# Fitting a minibinder to a TOBE domain protein

A tryptophan stands out on the strands of this target, a bacterial TOBE domain protein, among tyrosines, small hydrophobic residues and charged side chains. A 90-residue minibinder meets this surface mainly through its second and third helices. Nothing here has been made or tested: the structures and binding effects are all computed.

Target sequence: MISGSVTRQGIYADKKDICELYIDKDCSHYLPHEHGKKKIININIGTKTYEAGVHETKEGVVWISSVLYERNQKKVKARLVDALAAIGLRKGDPVKIKLNNDGIFSVVR

Starting binder sequence: QKLSKKERRIKLFEFLKRKMKNELGKELEELRKLRGQKPNEKQVQIELSIQEKAEDIYDETSDYLVNQGYSDSEIRSVAQSVLNYFLSNQ

Predicted complex (target, then binder):
């Protein structure tokens, strides 16, 4: 089980929060990560599967991008904050992520 | 010789502003053309492309900026301030 938190990084033009998922340091090895390079994962949030970027700071902090791609429509982007809101998660909340047997991650409450 | 904290933040802001304008100029111009229209899905998609590219710019510049003495949190915070500046002035 991968632990992290919903972290507000900014605000969109319509005043919705820009949120990312910060991954607890002791869990970062469960995600693909490379400093300076975005890695791509597939992640289930609610009823949808997305592609999401995984980033790493120079100090080794791993975080999941605020911007998602809908898996079957790669040109279509979604806000992470909206996907999380659909399952009742909001800024400041802890988050749990599991890696499924098929290699797809899932956000769990 | 040493810059104040405020001067360091301004220098970082101007660096990221130039970098983002150079790499996001097309997206910013496209968003400007939609000014005055009702909010729509196309505007949201462009804003998300801009946000994604800002995150990519962080990846591309963080080594250089950390070596200049900026913290990762400072770089990320200023990058969002630059993005808000562009989105507010469209």
């Amino acid at each position: 089980m991968i632990s992290g938190s919903v972290t507000r990084q900014g605000i969109y033009a319509d005043k919705k929060d820009i949120c990312e998922l910060y991954i607890d340091k002791d869990c970062s090895h469960y995600l693909p990560h490379e400093h300076g390079k975005k890695k791509i994962i597939n992640i289930n949030i609610g009823t949808k599967t997305y592609e999401a970027g995984v980033h790493e700071t120079k100090e080794g902090v791993v975080w999941i991008s605020s911007v998602l791609y809908e898996r079957n429509q790669k040109k279509v982007k979604a806000r992470l904050v909206d996907a999380l809101a659909a399952i009742g998660l909001r800024k400041g909340d802890p988050v749990k992520i599991k890696l499924n047997n098929d290699g797809i991650f899932s956000v769990v409450r | 010789q040493k810059l104040s904290k405020k001067e360091r933040r301004i220098k970082l802001f101007e660096f990221l502003k130039r970098k983002m304008k150079n790499e996001l100029g097309k997206e910013l111009e496209e968003l400007r053309k939609l000014r005055g229209q009702k909010p729509n899905e196309k505007q949201v998609q462009i804003e998300l492309s801009i946000q994604e590219k800002a995150e990519d710019i962080y990846d591309e510049t963080s080594d250089y900026l950390v070596n200049q003495g900026y913290s990762d949190s400072e770089i990320r915070s200023v990058a969002q301030s630059v993005l808000n500046y562009f989105l507010s002035n469209q």

Each candidate carries two edits to the binder and is compared with the reference, the best design so far, which is initially the starting binder.

## Helix 2 and its polar contacts

Candidate 1. Does changing leucine 48 to glutamine and glutamate 55 to arginine weaken or strengthen binding?

Result: It greatly weakens predicted binding, and no reliable pose emerges. In the reference, binder Leu48 nestles among target Tyr12, Val67, Lys77, Ala78 and Arg79, a largely carbon surface that probably suits a polar amide poorly. Binder Glu55 hydrogen-bonds to target Ser65 and Ser66. Arginine would remove its like-charge pairing with target Glu20, but might disturb those bonds.

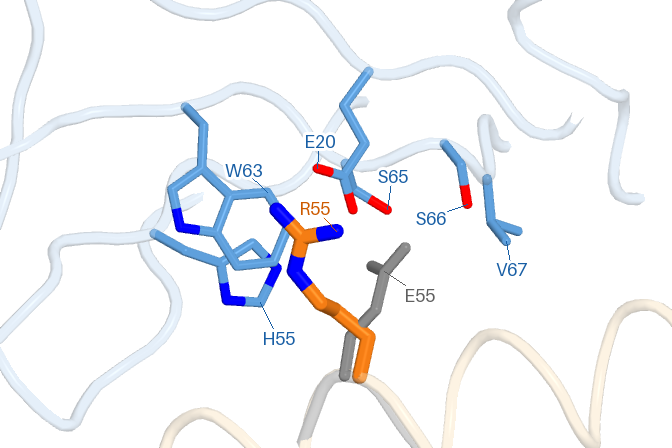
Glutamate 55 to arginine is overlaid on the reference pose near target Glu20, Trp63, Ser65 and Ser66, with the old side chain gray, the new one orange and target residues blue. These views use one predicted model apiece and draw its polar contacts as dashes; only those that persist from model to model count as bonds in the text.

Candidate 2. If glutamate 55 were changed to phenylalanine and aspartate 72 to arginine, would binding suffer?

Result: Yes, predicted binding suffers badly, and the binder cannot be placed with confidence. Phenylalanine cannot reproduce binder Glu55's hydrogen bonds to the target serines. On helix 3, binder Asp72 lies against target Thr57 near Glu59, so arginine looks attractive by charge, but its length may be awkward there.

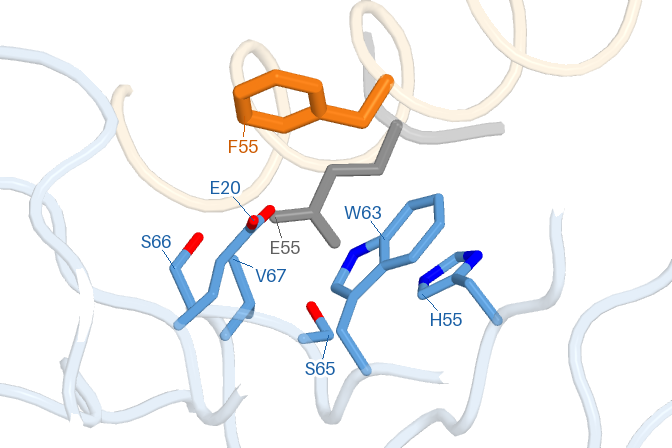
Glutamate 55 to phenylalanine is shown with target Glu20, Trp63, Ser65 and Ser66.

Candidate 3. Would changing glutamine 45 to glutamate and glutamate 47 to threonine make the binder worse or better?

Result: Far worse in the prediction, with no dependable complex. Binder Gln45 hydrogen-bonds to the backbone of target Lys77, and glutamate lacks its amide donor. Binder Glu47 touches target Tyr12, bonds to the Ala13 backbone and forms a salt bridge with Arg79. Threonine is probably too short for that arrangement.

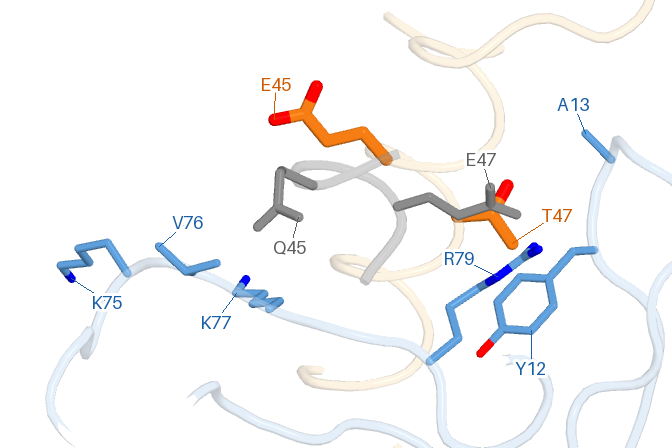
Glutamine 45 to glutamate and glutamate 47 to threonine are shown with target Tyr12, Ala13, Lys77 and Arg79.

## Helix 3 and the neighbouring face of helix 2

Candidate 4. Could changing aspartate 72 to glutamate and arginine 76 to tryptophan boost binding?

Result: No, the pair is predicted to reduce binding. Binder Glu72 reaches the backbone of target Lys58 and Glu59, though it remains near the latter's negative charge. Binder Trp76 rests on target Gln9 and Tyr22, giving up arginine's salt bridge to Glu20, hydrogen bond to Tyr22 and contact with Trp63. Those losses may outweigh the new backbone bonds.

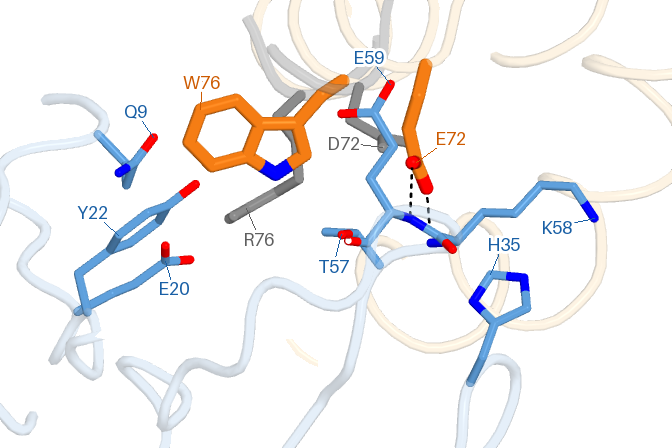
Aspartate 72 to glutamate and arginine 76 to tryptophan are shown with target Gln9, Glu20, Tyr22, Lys58 and Glu59.

Candidate 5. Does changing glutamine 51 to phenylalanine and aspartate 72 to methionine strengthen binding?

Result: No, predicted binding gets weaker. Binder Phe51 keeps glutamine's contact with target Ile18 and gains Tyr12, but leaves Val67. Binder Met72 finds no lasting partner, whereas aspartate lies against target Thr57. Either the ring's fit or the lost helix 3 contact could be responsible.

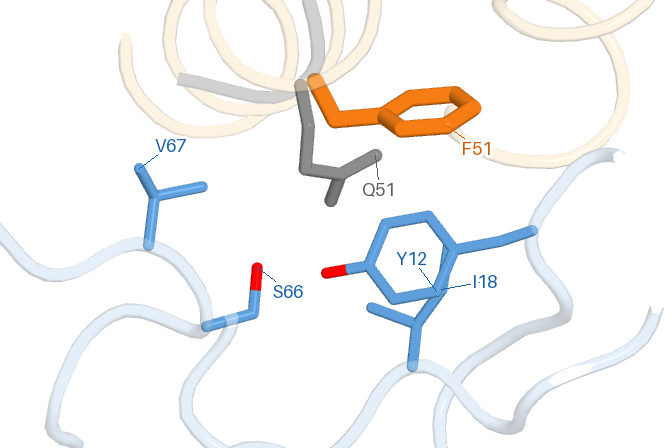
Glutamine 51 to phenylalanine is shown with target Tyr12, Ile18 and Val67.

Candidate 6. Does changing glutamate 47 to isoleucine and glutamine 51 to histidine help or hurt?

Result: It hurts predicted binding severely, leaving the pose uncertain. Isoleucine cannot make binder Glu47's polar contacts with target Ala13 and Arg79. Histidine brings a rigid, polar ring to the spot where binder Gln51 meets target Ile18 and Val67, which may be a poor match.

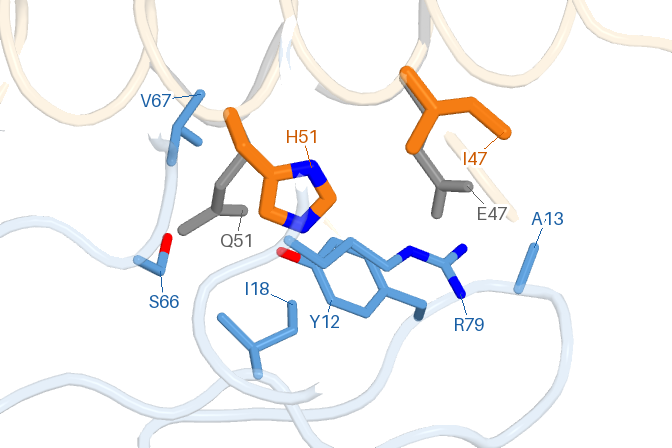
Glutamate 47 to isoleucine and glutamine 51 to histidine are overlaid on the reference pose near target Tyr12, Ala13, Ile18, Val67 and Arg79.

Candidate 7. Does changing aspartate 59 to glutamate and arginine 76 to tyrosine weaken or strengthen binding?

Result: It weakens predicted binding. Binder Glu59 keeps the hydrogen bond to target His55 and the contact with Gly36, but no longer packs against the histidine. Binder Tyr76 hydrogen-bonds to target Gln9 and Glu20, yet a neutral hydroxyl may be a poor replacement for arginine's charge. Farther away, binder Glu47 loses its salt bridge to target Arg79.

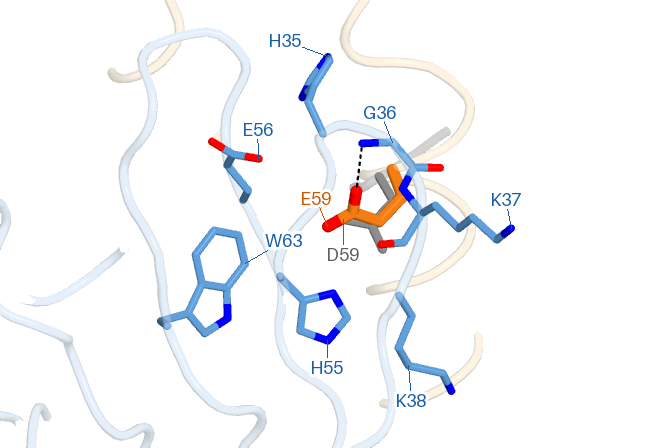
Aspartate 59 to glutamate is shown with target Gly36, His55 and Trp63.

## The patch around target Tyr12 and Lys77

Candidate 8. If glutamine 45 were changed to aspartate and leucine 48 to glutamine, would binding suffer?

Result: Yes, binding is expected to suffer greatly, and no trustworthy pose is found. Aspartate is shorter than binder Gln45 and cannot donate a hydrogen bond to the target Lys77 backbone. Binder Gln48 again puts an amide where leucine packs. Its poor showing with a different partner edit adds to the suspicion against it.

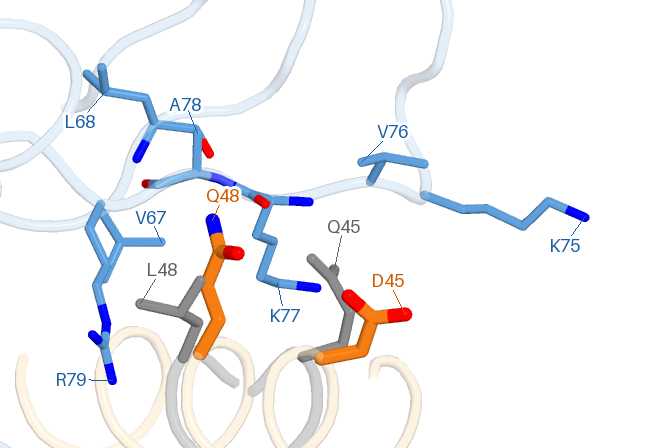
Glutamine 45 to aspartate and leucine 48 to glutamine are overlaid on the reference pose near target Val67, Lys77, Ala78 and Arg79.

Candidate 9. Would changing leucine 48 to tryptophan and aspartate 59 to serine make the binder worse or better?

Result: Much worse by prediction, with no settled placement. Tryptophan is hydrophobic but may be too large for binder Leu48's niche between target Val67 and Arg79. Serine may also fall short of target His55, to which binder Asp59 bonds.

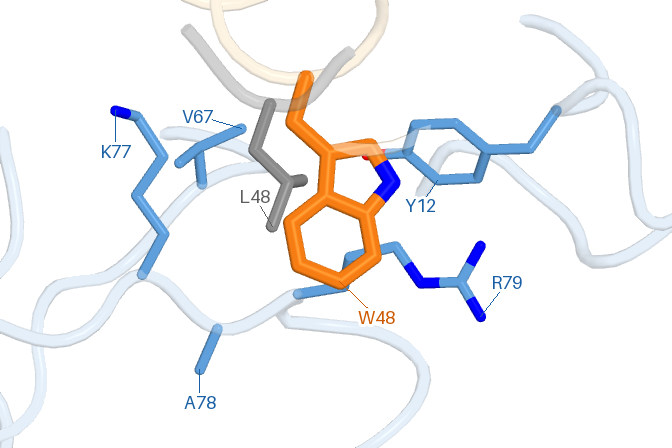
Leucine 48 to tryptophan is shown with target Tyr12, Val67, Lys77, Ala78 and Arg79.

Candidate 10. Could changing glutamine 45 to tryptophan and glutamate 47 to isoleucine boost binding?

Result: No, predicted binding falls sharply, and the binder shifts position. Binder Trp45 makes no consistent contact, while Ile47 touches only target Ala13. Binder Leu48 leaves target Val67, Lys77 and Ala78 and meets Asp14 instead. This suggests that the original polar pair helps hold the helix in register.

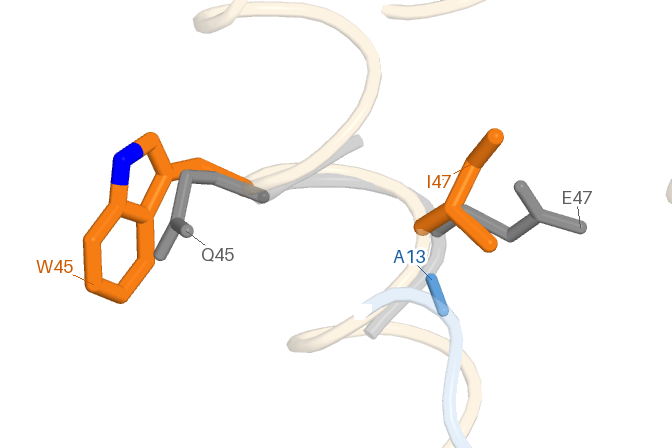
Glutamine 45 to tryptophan and glutamate 47 to isoleucine are shown near target Ala13, with the old binder overlaid on the new pose.

Candidate 11. Does changing leucine 48 to phenylalanine and glutamate 55 to aspartate strengthen binding?

Result: No, predicted binding gets far weaker, and the pose is unresolved. Although both edits preserve chemical class, phenylalanine may crowd binder Leu48's niche, and aspartate may not reach target Ser65 and Ser66. Shape and length seem to matter here.

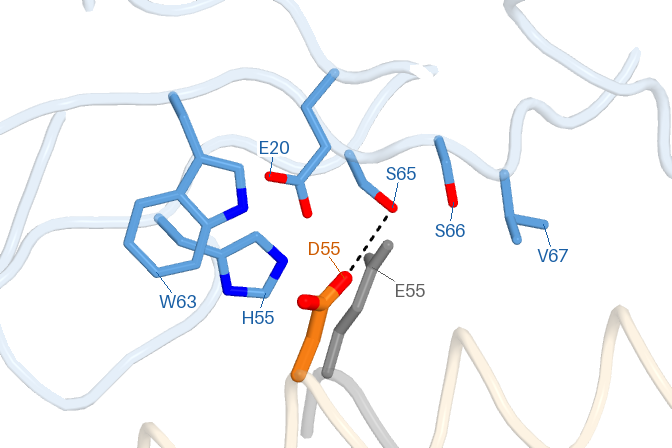
Glutamate 55 to aspartate is shown with target Glu20, Trp63, Ser65 and Ser66.

Candidate 12. Does changing glutamate 47 to tyrosine and glutamine 80 to isoleucine help or hurt?

Result: It hurts greatly in the model, which yields no credible complex. Tyrosine replaces the binder carboxylate beside target Ala13 and Arg79 with a bulky ring. On helix 3, isoleucine removes the amide of binder Gln80, which lies against polar target Gln9. Either could be costly.

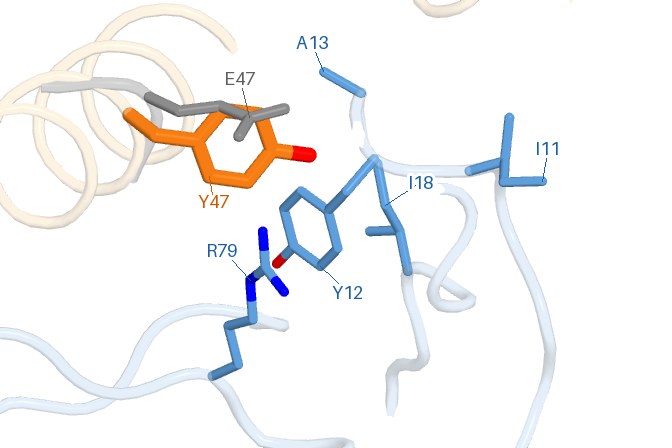
Glutamate 47 to tyrosine is overlaid on the reference pose near target Tyr12, Ala13 and Arg79.

Candidate 13. Does changing serine 49 to proline and arginine 76 to tyrosine weaken or strengthen binding?

Result: It weakens predicted binding drastically, with no firm pose. Proline removes binder Ser49's hydrogen bond to target Lys77 and probably distorts helix 2. Binder Tyr76 still allows a pose in candidate 7, so proline is the likelier cause of the larger loss.

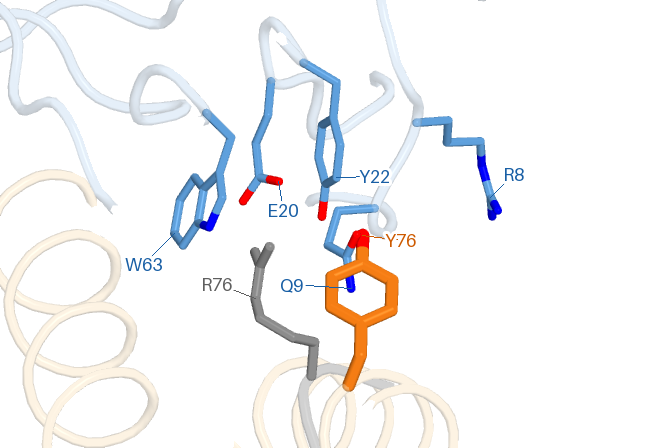
Arginine 76 to tyrosine is overlaid on the reference pose near target Gln9, Glu20, Tyr22 and Trp63.

## The centre and rim of the interface

Candidate 14. If glutamate 52 were changed to aspartate and asparagine 84 to glutamine, would binding suffer?

Result: No, predicted binding improves, and this becomes the reference. Binder Asp52 keeps the salt bridge to target Lys38 and the hydrogen bond to Tyr69, trading contact with Val67 for Lys77. Binder Asn84 only grazes target Ile11, whereas the longer Gln84 hydrogen-bonds to its backbone. Elsewhere, binder Pro39 gains contact with target Asp14, and binder Val44 with target Arg79, while binder Ser49 loses its bond. The extra reach at 84 plausibly helps, though neither edit is tried alone.

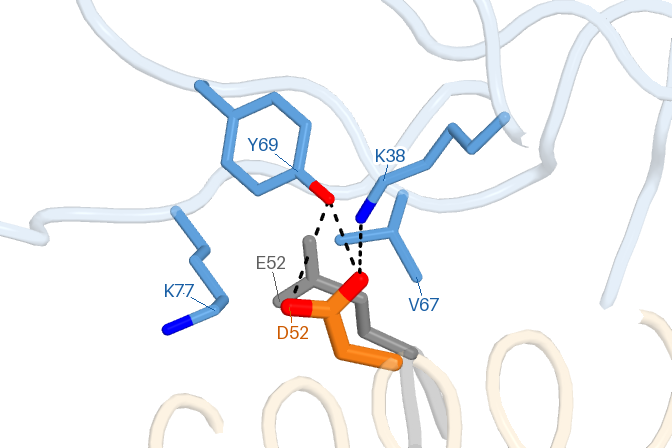
Glutamate 52 to aspartate is shown with target Lys38, Val67, Tyr69 and Lys77.

Candidate 15. Would changing proline 39 to lysine and valine 66 to tyrosine make the binder worse or better?

Result: Neither, as predicted binding stays about level, so the reference stands. In a binder loop, Lys39 gains a salt bridge to target Asp14 but approaches positive Arg79. Binder Tyr66 keeps valine's contact with target Lys58 and extends to Glu59. Binder Glu47 loses target Tyr12 and Ala13, so gains and losses may cancel.

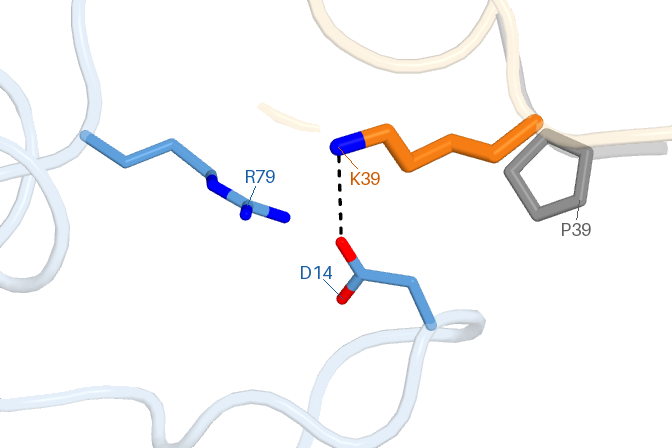
Proline 39 to lysine is shown with target Asp14 and Arg79.

Candidate 16. Could changing glutamine 51 to isoleucine and valine 66 to tyrosine boost binding?

Result: Yes, the pair is expected to boost binding, and both edits join the reference. Binder Ile51 gives up glutamine's hydrogen bonds to target Tyr12 and Ser66, but packs against Tyr12, Ile18 and Val67 together, a span that phenylalanine misses. Binder Tyr66 again covers target Lys58 and Glu59. The gain comes despite lost salt bridges from binder Glu47 and Asp56. Candidate 15's level outcome hints that isoleucine contributes more, although Lys39 could be masking a benefit from tyrosine there.

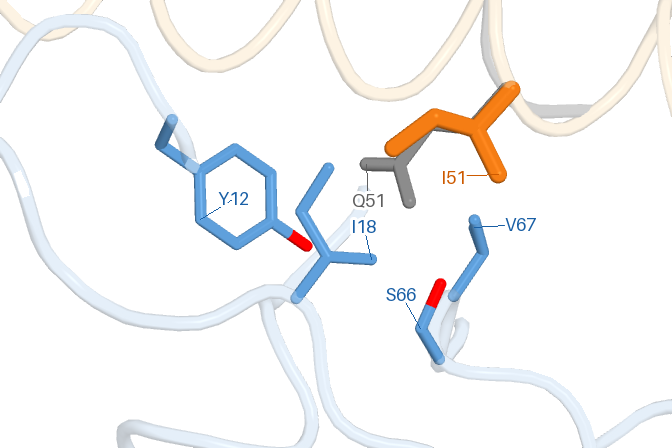
Glutamine 51 to isoleucine is shown with target Tyr12, Ile18, Ser66 and Val67.

Candidate 17. Does changing glutamate 55 to tyrosine and aspartate 63 to tyrosine strengthen binding?

Result: No, predicted binding gets weaker. Binder Tyr55 removes the like-charge pairing with target Glu20, hydrogen-bonds to Gln9, Glu20 and Ser66, and still packs against His55 and Trp63. These contacts do not explain the decline. Binder Tyr63 trades a salt bridge with target Lys58 for contact with His35, which may be the greater cost.

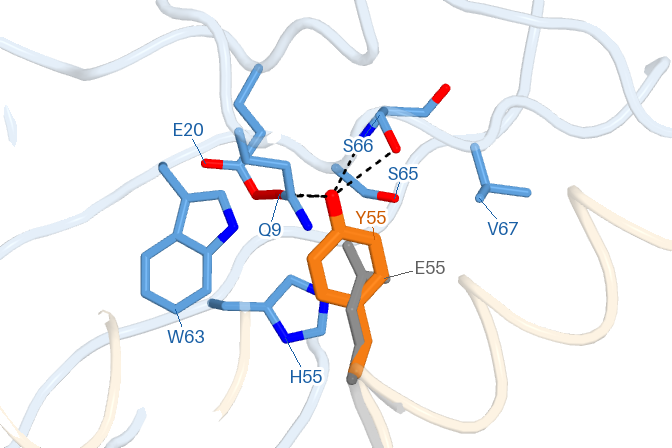
Glutamate 55 to tyrosine is shown with target Gln9, Glu20, His55, Trp63 and Ser66.

## The whole interface

The best design is candidate 16, which carries glutamine 51 to isoleucine, glutamate 52 to aspartate, valine 66 to tyrosine and asparagine 84 to glutamine. It is predicted to bind far better than the starting binder, with a confidently modelled interface.

Final binder sequence: QKLSKKERRIKLFEFLKRKMKNELGKELEELRKLRGQKPNEKQVQIELSIIDKAEDIYDETSDYLYNQGYSDSEIRSVAQSVLQYFLSNQ

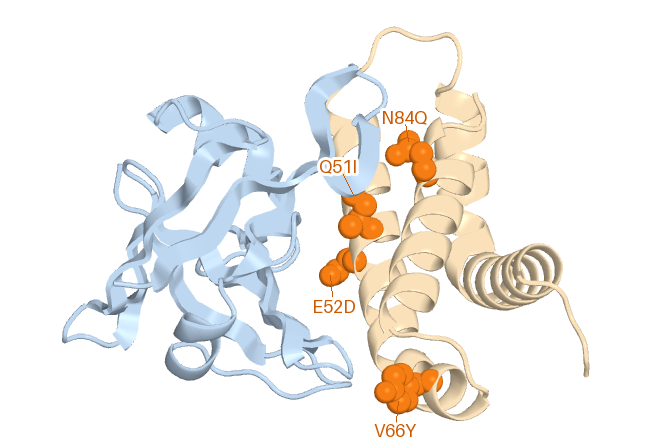
The final complex shows the target in pale blue, the binder in pale orange and the side chains that differ from the start as orange spheres.

Because every edit has a partner, preferences at single positions remain inferences. The predictions favor a branched aliphatic core, with binder Leu48 and Ile51 against the target patch around Tyr12 and Val67. Beside it, they favor keeping binder Gln45 and Glu47, which bond to the target backbone at Lys77 and Ala13.

Along helix 2, the favored side chains are acids of suitable length: binder Asp52 for target Lys38 and Tyr69, binder Glu55 for target Ser65, binder Asp59 for target His55, and binder Asp63 for target Lys58. Binder Tyr66 is accommodated at the rim. On helix 3, the predictions favor polar partners: binder Asp72 for target Thr57, binder Arg76 for target Tyr22, and glutamines at 80 and 84 for target Gln9 and the Ile11 backbone.

They discourage rings at binder positions 48, 51 and 76, a polar residue at 48, and proline within helix 2. Nor does removing an apparent charge clash guarantee progress: every candidate that replaces binder Glu55 or Asp72 is predicted to bind less well.